The target is a TfoX/Sxy family protein from Verrucomicrobiaceae.

Target sequence, possibly a single domain: MTVDDMLDLLASVGEVTPRRMFGGTGFYKNGIMFALEAYGRLFLKTDEENRQIFIDASCEPFRFVDKDGNETVMSYWEPPESALSSPMKMKPWALLGVEASLRKAKPKAKAKKKPKQEPEAKPGPKAKKKTAAKKARKK

Starting nanobody, numbered sequentially along the chain: EVQLVESGGGVVQPGGSLRLSCVASRILDEDSLMAWYRQTPGNQRDWLATIFSRRLIYYADSVKGRFTVSRDNAKNTVYLQMNSLRPEDTALYYCRDYNTNYWGQGTLVTVSS

Co-folded model of the target and the binder:
Amino acid sequence: MTVDDMLDLLASVGEVTPRRMFGGTGFYKNGIMFALEAYGRLFLKTDEENRQIFIDASCEPFRFVDKDGNETVMSYWEPPESALSSPMKMKPWALLGVEASLRKAKPKAKAKKKPKQEPEAKPGPKAKKKTAAKKARKK
Amino acid sequence: EVQLVESGGGVVQPGGSLRLSCVASRILDEDSLMAWYRQTPGNQRDWLATIFSRRLIYYADSVKGRFTVSRDNAKNTVYLQMNSLRPEDTALYYCRDYNTNYWGQGTLVTVSS
Repeated sequence: MTVDDMLDLLASVGEVTPRRMFGGTGFYKNGIMFALEAYGRLFLKTDEENRQIFIDASCEPFRFVDKDGNETVMSYWEPPESALSSPMKMKPWALLGVEASLRKAKPKAKAKKKPKQEPEAKPGPKAKKKTAAKKARKK
Repeated sequence: EVQLVESGGGVVQPGGSLRLSCVASRILDEDSLMAWYRQTPGNQRDWLATIFSRRLIYYADSVKGRFTVSRDNAKNTVYLQMNSLRPEDTALYYCRDYNTNYWGQGTLVTVSS
């Protein structure tokens, strides 16, 4: 699945901006990353509030195993395969990702919503040219 | 609004070491995507390193082996340990929060004899 295909699916939640990252692509809504792509697979942000929904649907997390065999399970989970068939089916899953990303972006003290300052920084230079370096290996 | 505050910059001689800190106003978890950049006058910010998780860290070739990124989530802090500093490492150093797309204000590192 291409990044453009993923954008088409994710556009169901509104305007989504892709940014190249080291090892993949981040997907942003209103300046906050709610999904990522690694090796052509789409992962949505999860947290303690929405993780069980993904587990109940038999979804799998983004995993990284280092050269020593230590595994790290990330808070980004694939949507169910059925969600990949259309933007309409993707929308409830993508919204779960957006909502989790907003919960995680809040400062410890109550702060205003969206950041007023959106940096014009270019994407990380290595992420655009080499996608393998940032992803956890996943089957 | 998320804020990032860098500190630990200063003047150091070539071959010296410095440790920079970046404190976030939000809770950092294990897969908060944080990065370090630097900027010299008249140039764009150059990427140095990204920490994706405690065990998944990427470095620019120019700093690999000399710089180390780490994170202490109990303190909401990301560190940049800089060793074997060279005059060309003189720059304003920024941290970036990829999850919120915010930058810090920077901390100045000057490497000179």

Every structure and outcome here is a computer model's prediction of the interface, and none is a laboratory measurement.

## Candidate 1

What happens with R26N and D29Y in the binder's CDR1, plus Y102W in CDR3?

Result: The candidate scores below the start, which remains the working design. Binder R26 originally touches target A105, D29 forms a salt bridge with target K45, and Y102 has no steady partner. The model cannot place the variant reliably, perhaps because tyrosine cannot replace that charge pair.

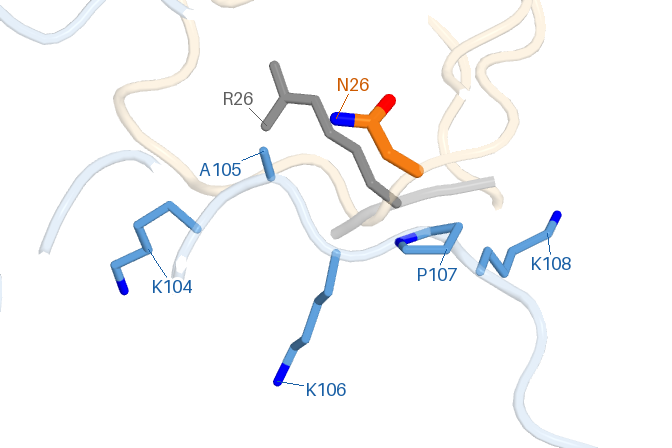
R26N near target A105 and K108, with the old side chain gray, the new one orange and target residues blue. Throughout, dashed lines are the polar contacts of just the one model drawn; the text counts only contacts that most of the models share.

## Candidate 2

How does I27K in CDR1 fare alone?

Result: It is expected to hurt. The isoleucine rests against target K108, while the lysine variant has no dependable placement. Putting two positive charges together is a plausible cause.

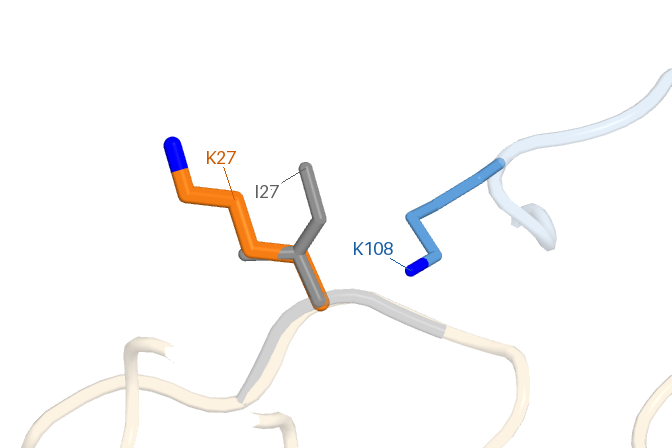
I27K overlaid on the earlier pose, beside target K108.

## Candidate 3

What about D31Y in CDR1 with F52Y and R55N in CDR2?

Result: This is a far poorer predicted binder, with an uncertain pose. The substitutions remove the charges behind two salt bridges, binder D31 to target K45 and binder R55 to target D66. They also add a hydroxyl where F52 meets the greasy target residues L36, F62 and M74. Any of these could be costly.

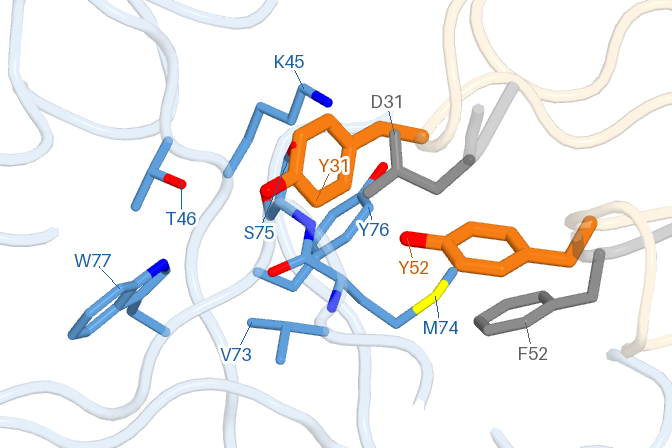
D31Y and F52Y overlaid on the earlier pose, near target K45, M74 and S75.

## Candidate 4

What do L33E, Y58W and R96V do, one in each CDR?

Result: The candidate scores far below the working design and cannot be placed with confidence. Valine removes a positive charge close to target R19, but glutamate brings a charge where leucine touched target M21 and M33, probably a poor match. Tryptophan also enlarges the ring that met target F22.

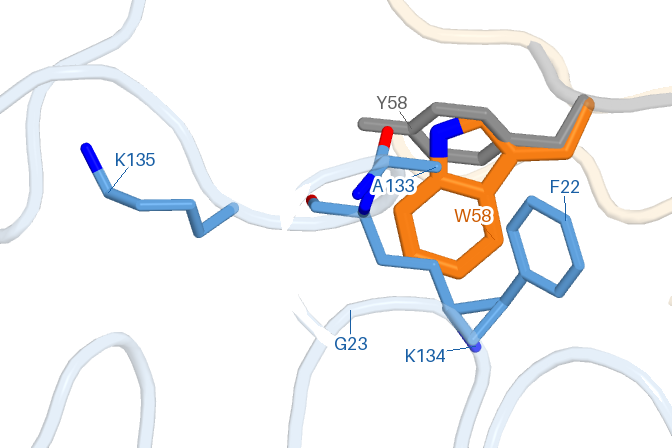
Y58W overlaid on the earlier pose, near target F22.

## Candidate 5

How do R26L and I27P in CDR1 combine with S53P in CDR2?

Result: They are expected to hurt badly. The original residues touch target A105, K108 and M74, respectively, and the variant finds no reliable pose. Proline restricts the backbone, so two of them may distort the loops.

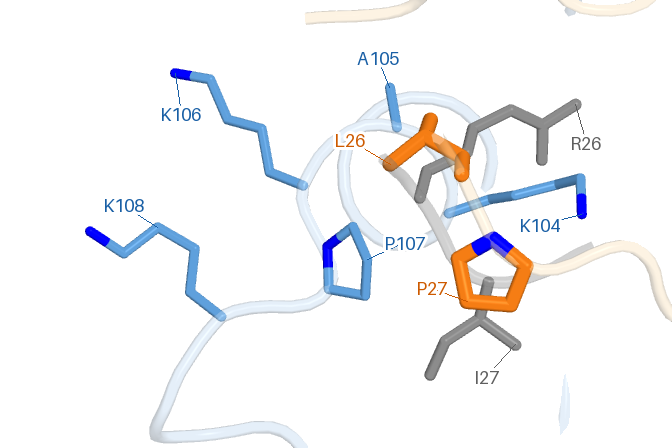
R26L and I27P near target A105 and K108.

## Candidate 6

What follows from L56V in CDR2 with R96I and N99F in CDR3?

Result: The candidate scores about level, and the working design stays. Binder V56 keeps target F64 and adds T72, while I96 ends the like-charge encounter with target R19. Binder F99 retains a backbone hydrogen bond to target M33 but trades the bond to Y76 for contact with I32, S101, K104 and A105. The pose shifts and CDR1 loses its salt bridge from D29 to target K45, so gains and losses may cancel.

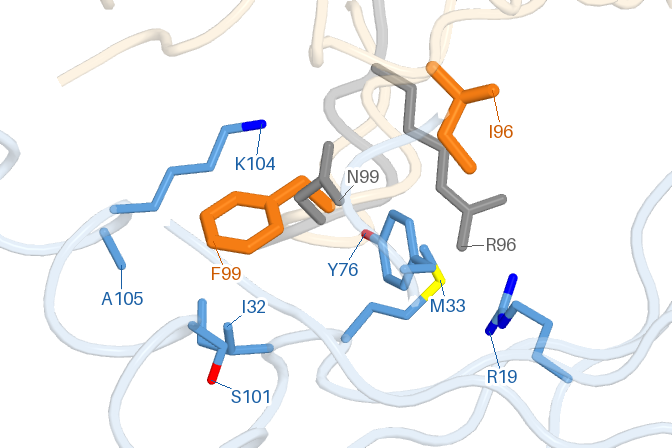
N99F and R96I near target R19, I32, M33 and Y76.

## Candidate 7

What does Y98T in CDR3 do alone?

Result: It is expected to help, and it enters the working design. Both residues hydrogen-bond to target Y28 through their backbone, so that link needs no ring. The pose shifts and binder L33 loosens from target M21. These contacts do not explain the gain.

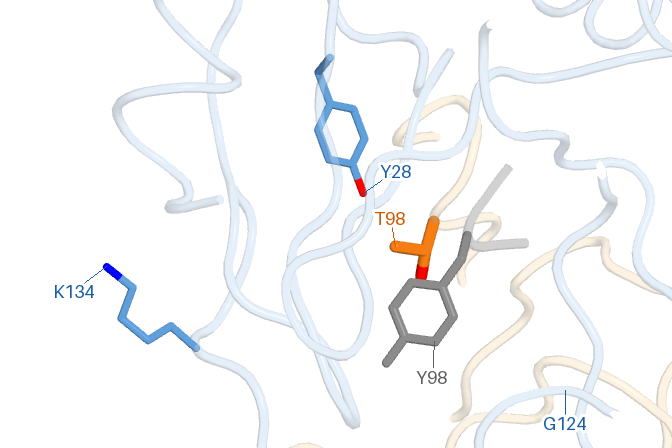
Y98T beside target Y28.

## Candidate 8

How do D31G and L33M in CDR1 fare with Y102F in CDR3?

Result: This is a better predicted binder and becomes the working design. Glycine gives up aspartate's salt bridge to target K45 but makes backbone hydrogen bonds with target S75 and Y76. Where leucine only grazed target M21, the flexible methionine nestles against both M21 and the target's own M33. Binder position 102 still lacks a steady partner. The CDR1 changes are plausible contributors, though neither is isolated.

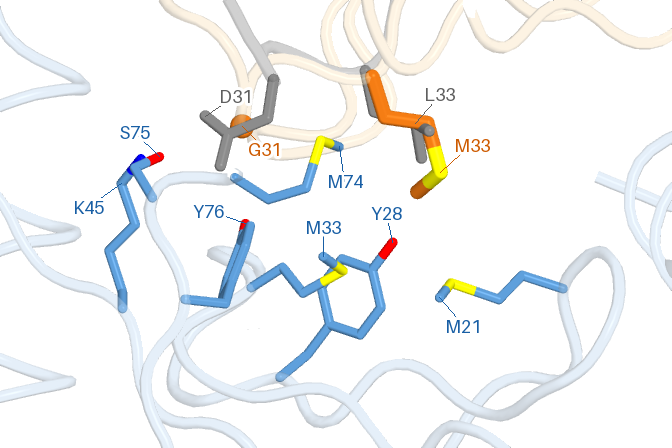
D31G and L33M near target M21, M33, S75 and Y76.

## Candidate 9

What happens with D29T, L56W and N101S, spread across the CDRs?

Result: The candidate scores far below the working design, with no trustworthy pose. Threonine cannot keep the salt bridges that D29 now makes with target K45 and K104, and tryptophan may crowd leucine's spot on target F64. Binder N101 only brushed target R19 and G31.

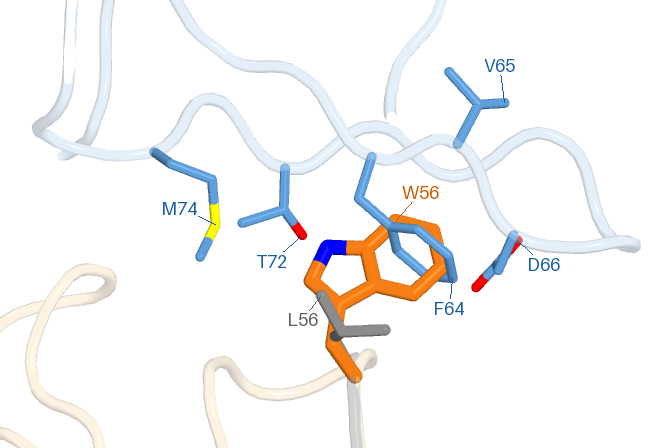
L56W overlaid on the earlier pose, near target F64.

## Candidate 10

What about G31Y in CDR1 with Y58V and Y59N in CDR2?

Result: A much poorer predicted binder emerges. Tyrosine 31 leans on target M74 and S75 but loses glycine's backbone bonds. Valine 58 still touches target F22, and binder position 59 remains unengaged. The pose shifts and binder D29 loses target K45 and S75, suggesting that the ring displaces CDR1.

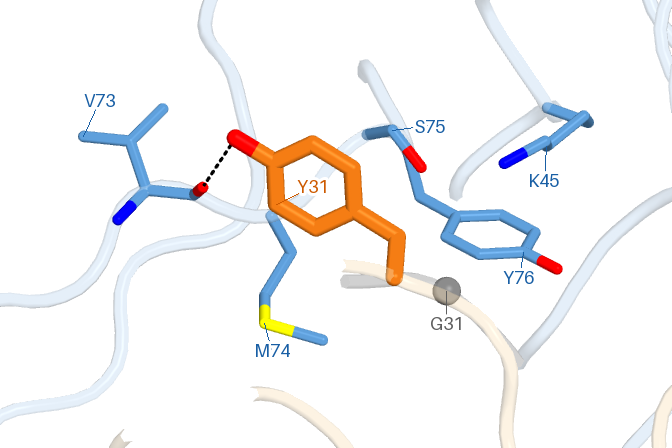
G31Y near target M74, S75 and Y76.

## Candidate 11

How does G31Q in CDR1 work with F52T and Y58W in CDR2?

Result: The set is expected to hurt greatly, and its placement is unclear. Glutamine adds bulk beside target S75 and Y76, threonine removes a ring now touching target M21 and F22, and tryptophan enlarges another partner of F22. Their effects cannot be separated.

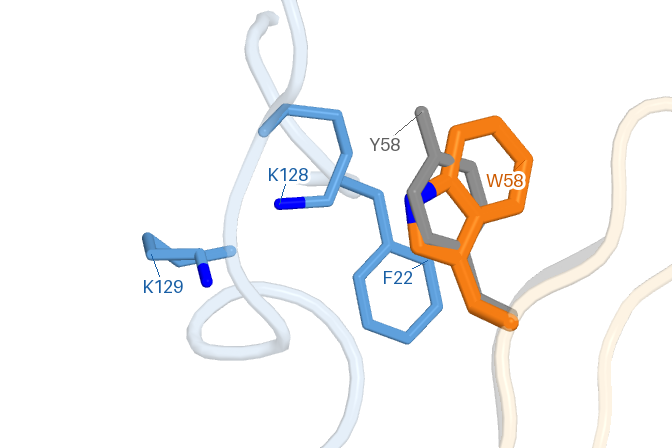
Y58W overlaid on the earlier pose, beside target F22.

## Candidate 12

What comes of T50L and L56V in CDR2 with N99D in CDR3?

Result: The candidate falls far below the working design. In a shifted pose, leucine 50 loses threonine's contact with target F22, while valine 56 keeps target F64. Aspartate 99 retains the backbone bond to target M33 but loses the bond to Y76. Candidate 6 also lost that bond and stayed level, so its loss may not be the whole explanation.

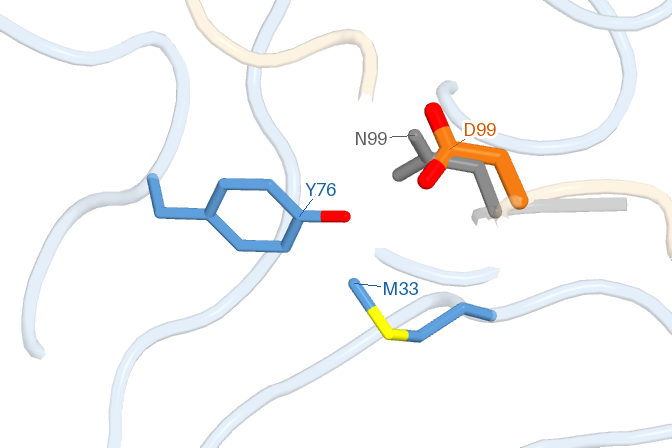
N99D near target M33 and Y76.

## Candidate 13

What do E30D and G31D in CDR1 do with Y58T in CDR2?

Result: They are expected to hurt. The shorter acid at binder position 30 no longer touches target T72. Binder D31 bonds to target K45 and S75, but D29 loses both as the pose moves, so the acids may be competing. Threonine 58 keeps target F22, although the binder's framework W47 loses it.

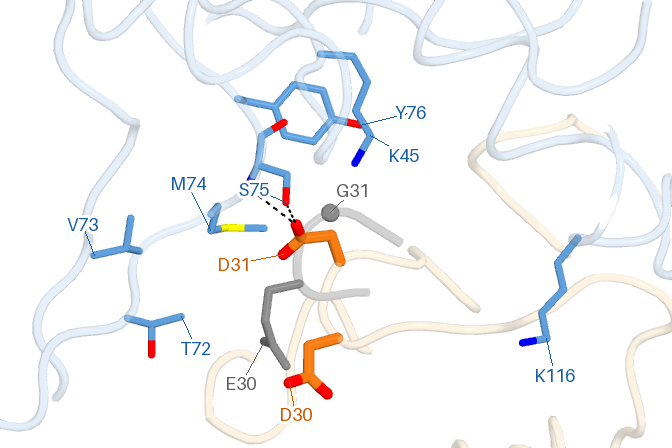
G31D and E30D near target K45, T72 and S75.

## Candidate 14

How does D29E in CDR1 fare alone?

Result: It scores far below the working design. Glutamate keeps the salt bridges to target K45 and K104, but loses the hydrogen bond to S75 and approaches the negatively charged E48. Binder G31 also loses its backbone bonds. In this version of the loop, the extra carbon seems to upset the fit.

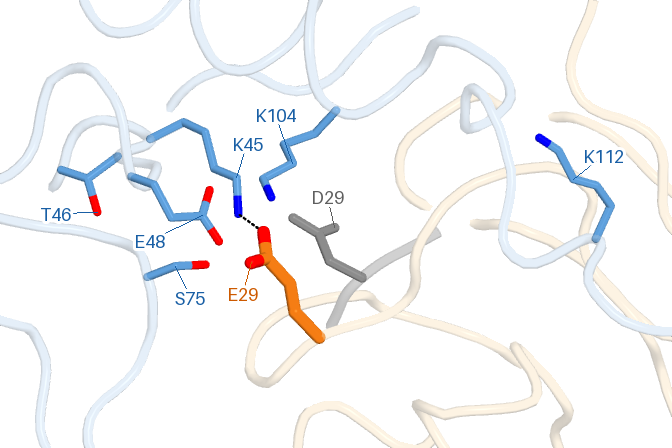
D29E near target K45, E48, S75 and K104.

## Candidate 15

What if D29E comes with G31D in CDR1 and T98D in CDR3?

Result: This is a better predicted binder, and all three substitutions join the working design. Binder E29 pairs with target K45 and lies against K104, with no close approach to E48. In place of glycine's backbone bonds, D31 touches target M74 and bonds to both the side chain and backbone of S75. Binder D98 preserves the backbone link to target Y28.

Since D29E alone is expected to hurt, context matters. Perhaps D31 supplies the hold on target S75 that glutamate gives up, though T98D may contribute too.

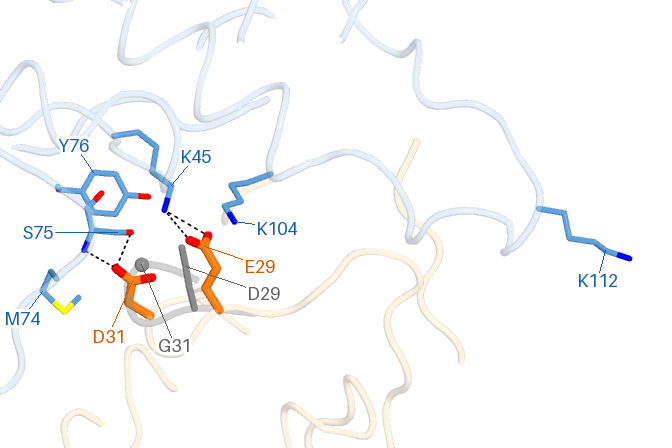
D29E and G31D near target K45, M74, S75 and K104.

## Candidate 16

What happens with E29D, R55G and D98Y, one per CDR?

Result: The candidate scores far below the working design. Aspartate 29 forms salt bridges with target K45 and K104, and tyrosine 98 keeps the bond to target Y28. Glycine 55, however, loses arginine's salt bridge to target D66 and its contact with N70, and the pose shifts. That loss is a likely factor, as is the return of the tyrosine replaced in candidate 7.

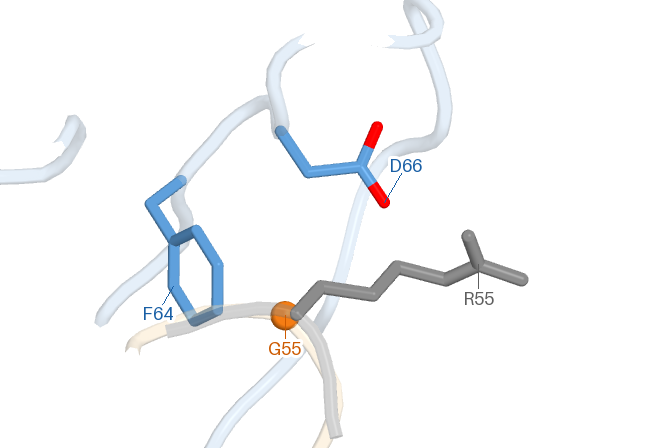
R55G near target F64 and D66, with the old binder overlaid on the new pose.

## Candidate 17

How do D31F, S53Y and D98L fare, again one per CDR?

Result: They yield a far poorer predicted binder with no settled pose. Phenylalanine's side chain cannot replace aspartate's hydrogen bonds to target S75. Tyrosine adds bulk where serine skimmed target T72, and leucine replaces an acid whose backbone bonded to target Y28. Crowding is possible but unproven.

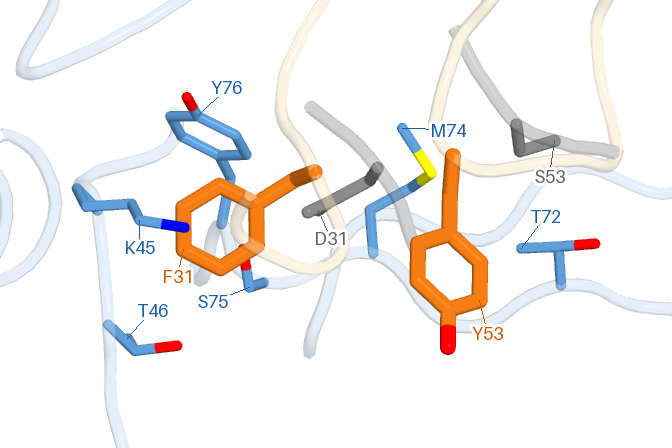
D31F and S53Y overlaid on the earlier pose, near target T72, M74 and S75.

## Candidate 18

What about R26E in CDR1, R55Q in CDR2 and R96D in CDR3?

Result: The combination is expected to hurt severely, and the pose is unreliable. Binder R26 had bonded to the backbone of target K104, and R55 had paired with target D66. An acid at binder position 96 might suit target R19, but any benefit appears to be outweighed.

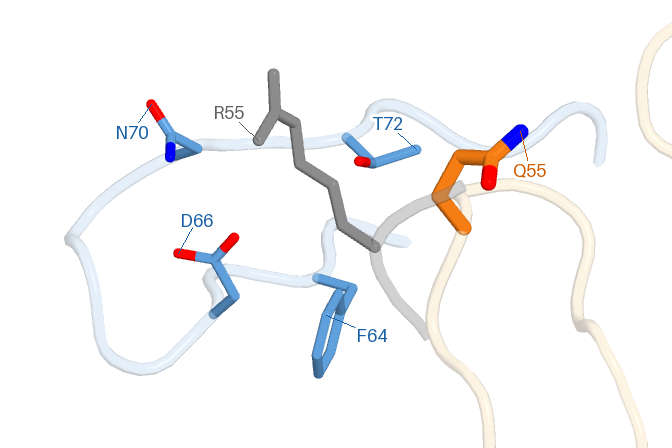
R55Q overlaid on the earlier pose, near target D66 and N70.

## What the target wants

Candidate 15 is the best design overall, scoring far above the start with a confidently predicted interface. Its net substitutions are D29E, L33M, Y98D and Y102F.

Final sequence: EVQLVESGGGVVQPGGSLRLSCVASRILEEDSMMAWYRQTPGNQRDWLATIFSRRLIYYADSVKGRFTVSRDNAKNTVYLQMNSLRPEDTALYYCRDDNTNFWGQGTLVTVSS

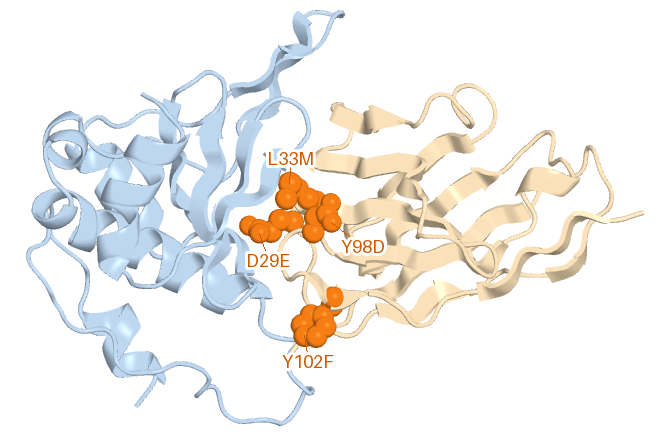
The final complex, with the target pale blue, the binder pale orange and side chains that differ from the start as orange spheres.

In CDR1, the predictions favor an acid at binder position 29 facing target K45, and glycine or aspartate at 31 bonding to target S75. These are best chosen together, since glutamate 29 scores well only in a combination that includes aspartate 31. Hydrophobic side chains suit position 27, against target K108, and position 33, against target M21 and M33.

Around CDR2, the predictions favor keeping binder W47, T50, F52 and Y58 around target F22, a modest aliphatic residue at 56 on target F64, and arginine at 55 for target D66. In CDR3, binder positions 98 and 99 hold target Y28 and M33 through backbone bonds, with threonine or aspartate favored at 98.

The predictions argue against lysine at binder position 27. More tentatively, because these substitutions come in groups, they also disfavor bulky residues at 31, a charge at 33, prolines at 27 and 53, and the loss of the acid at 29 or the arginine at 55.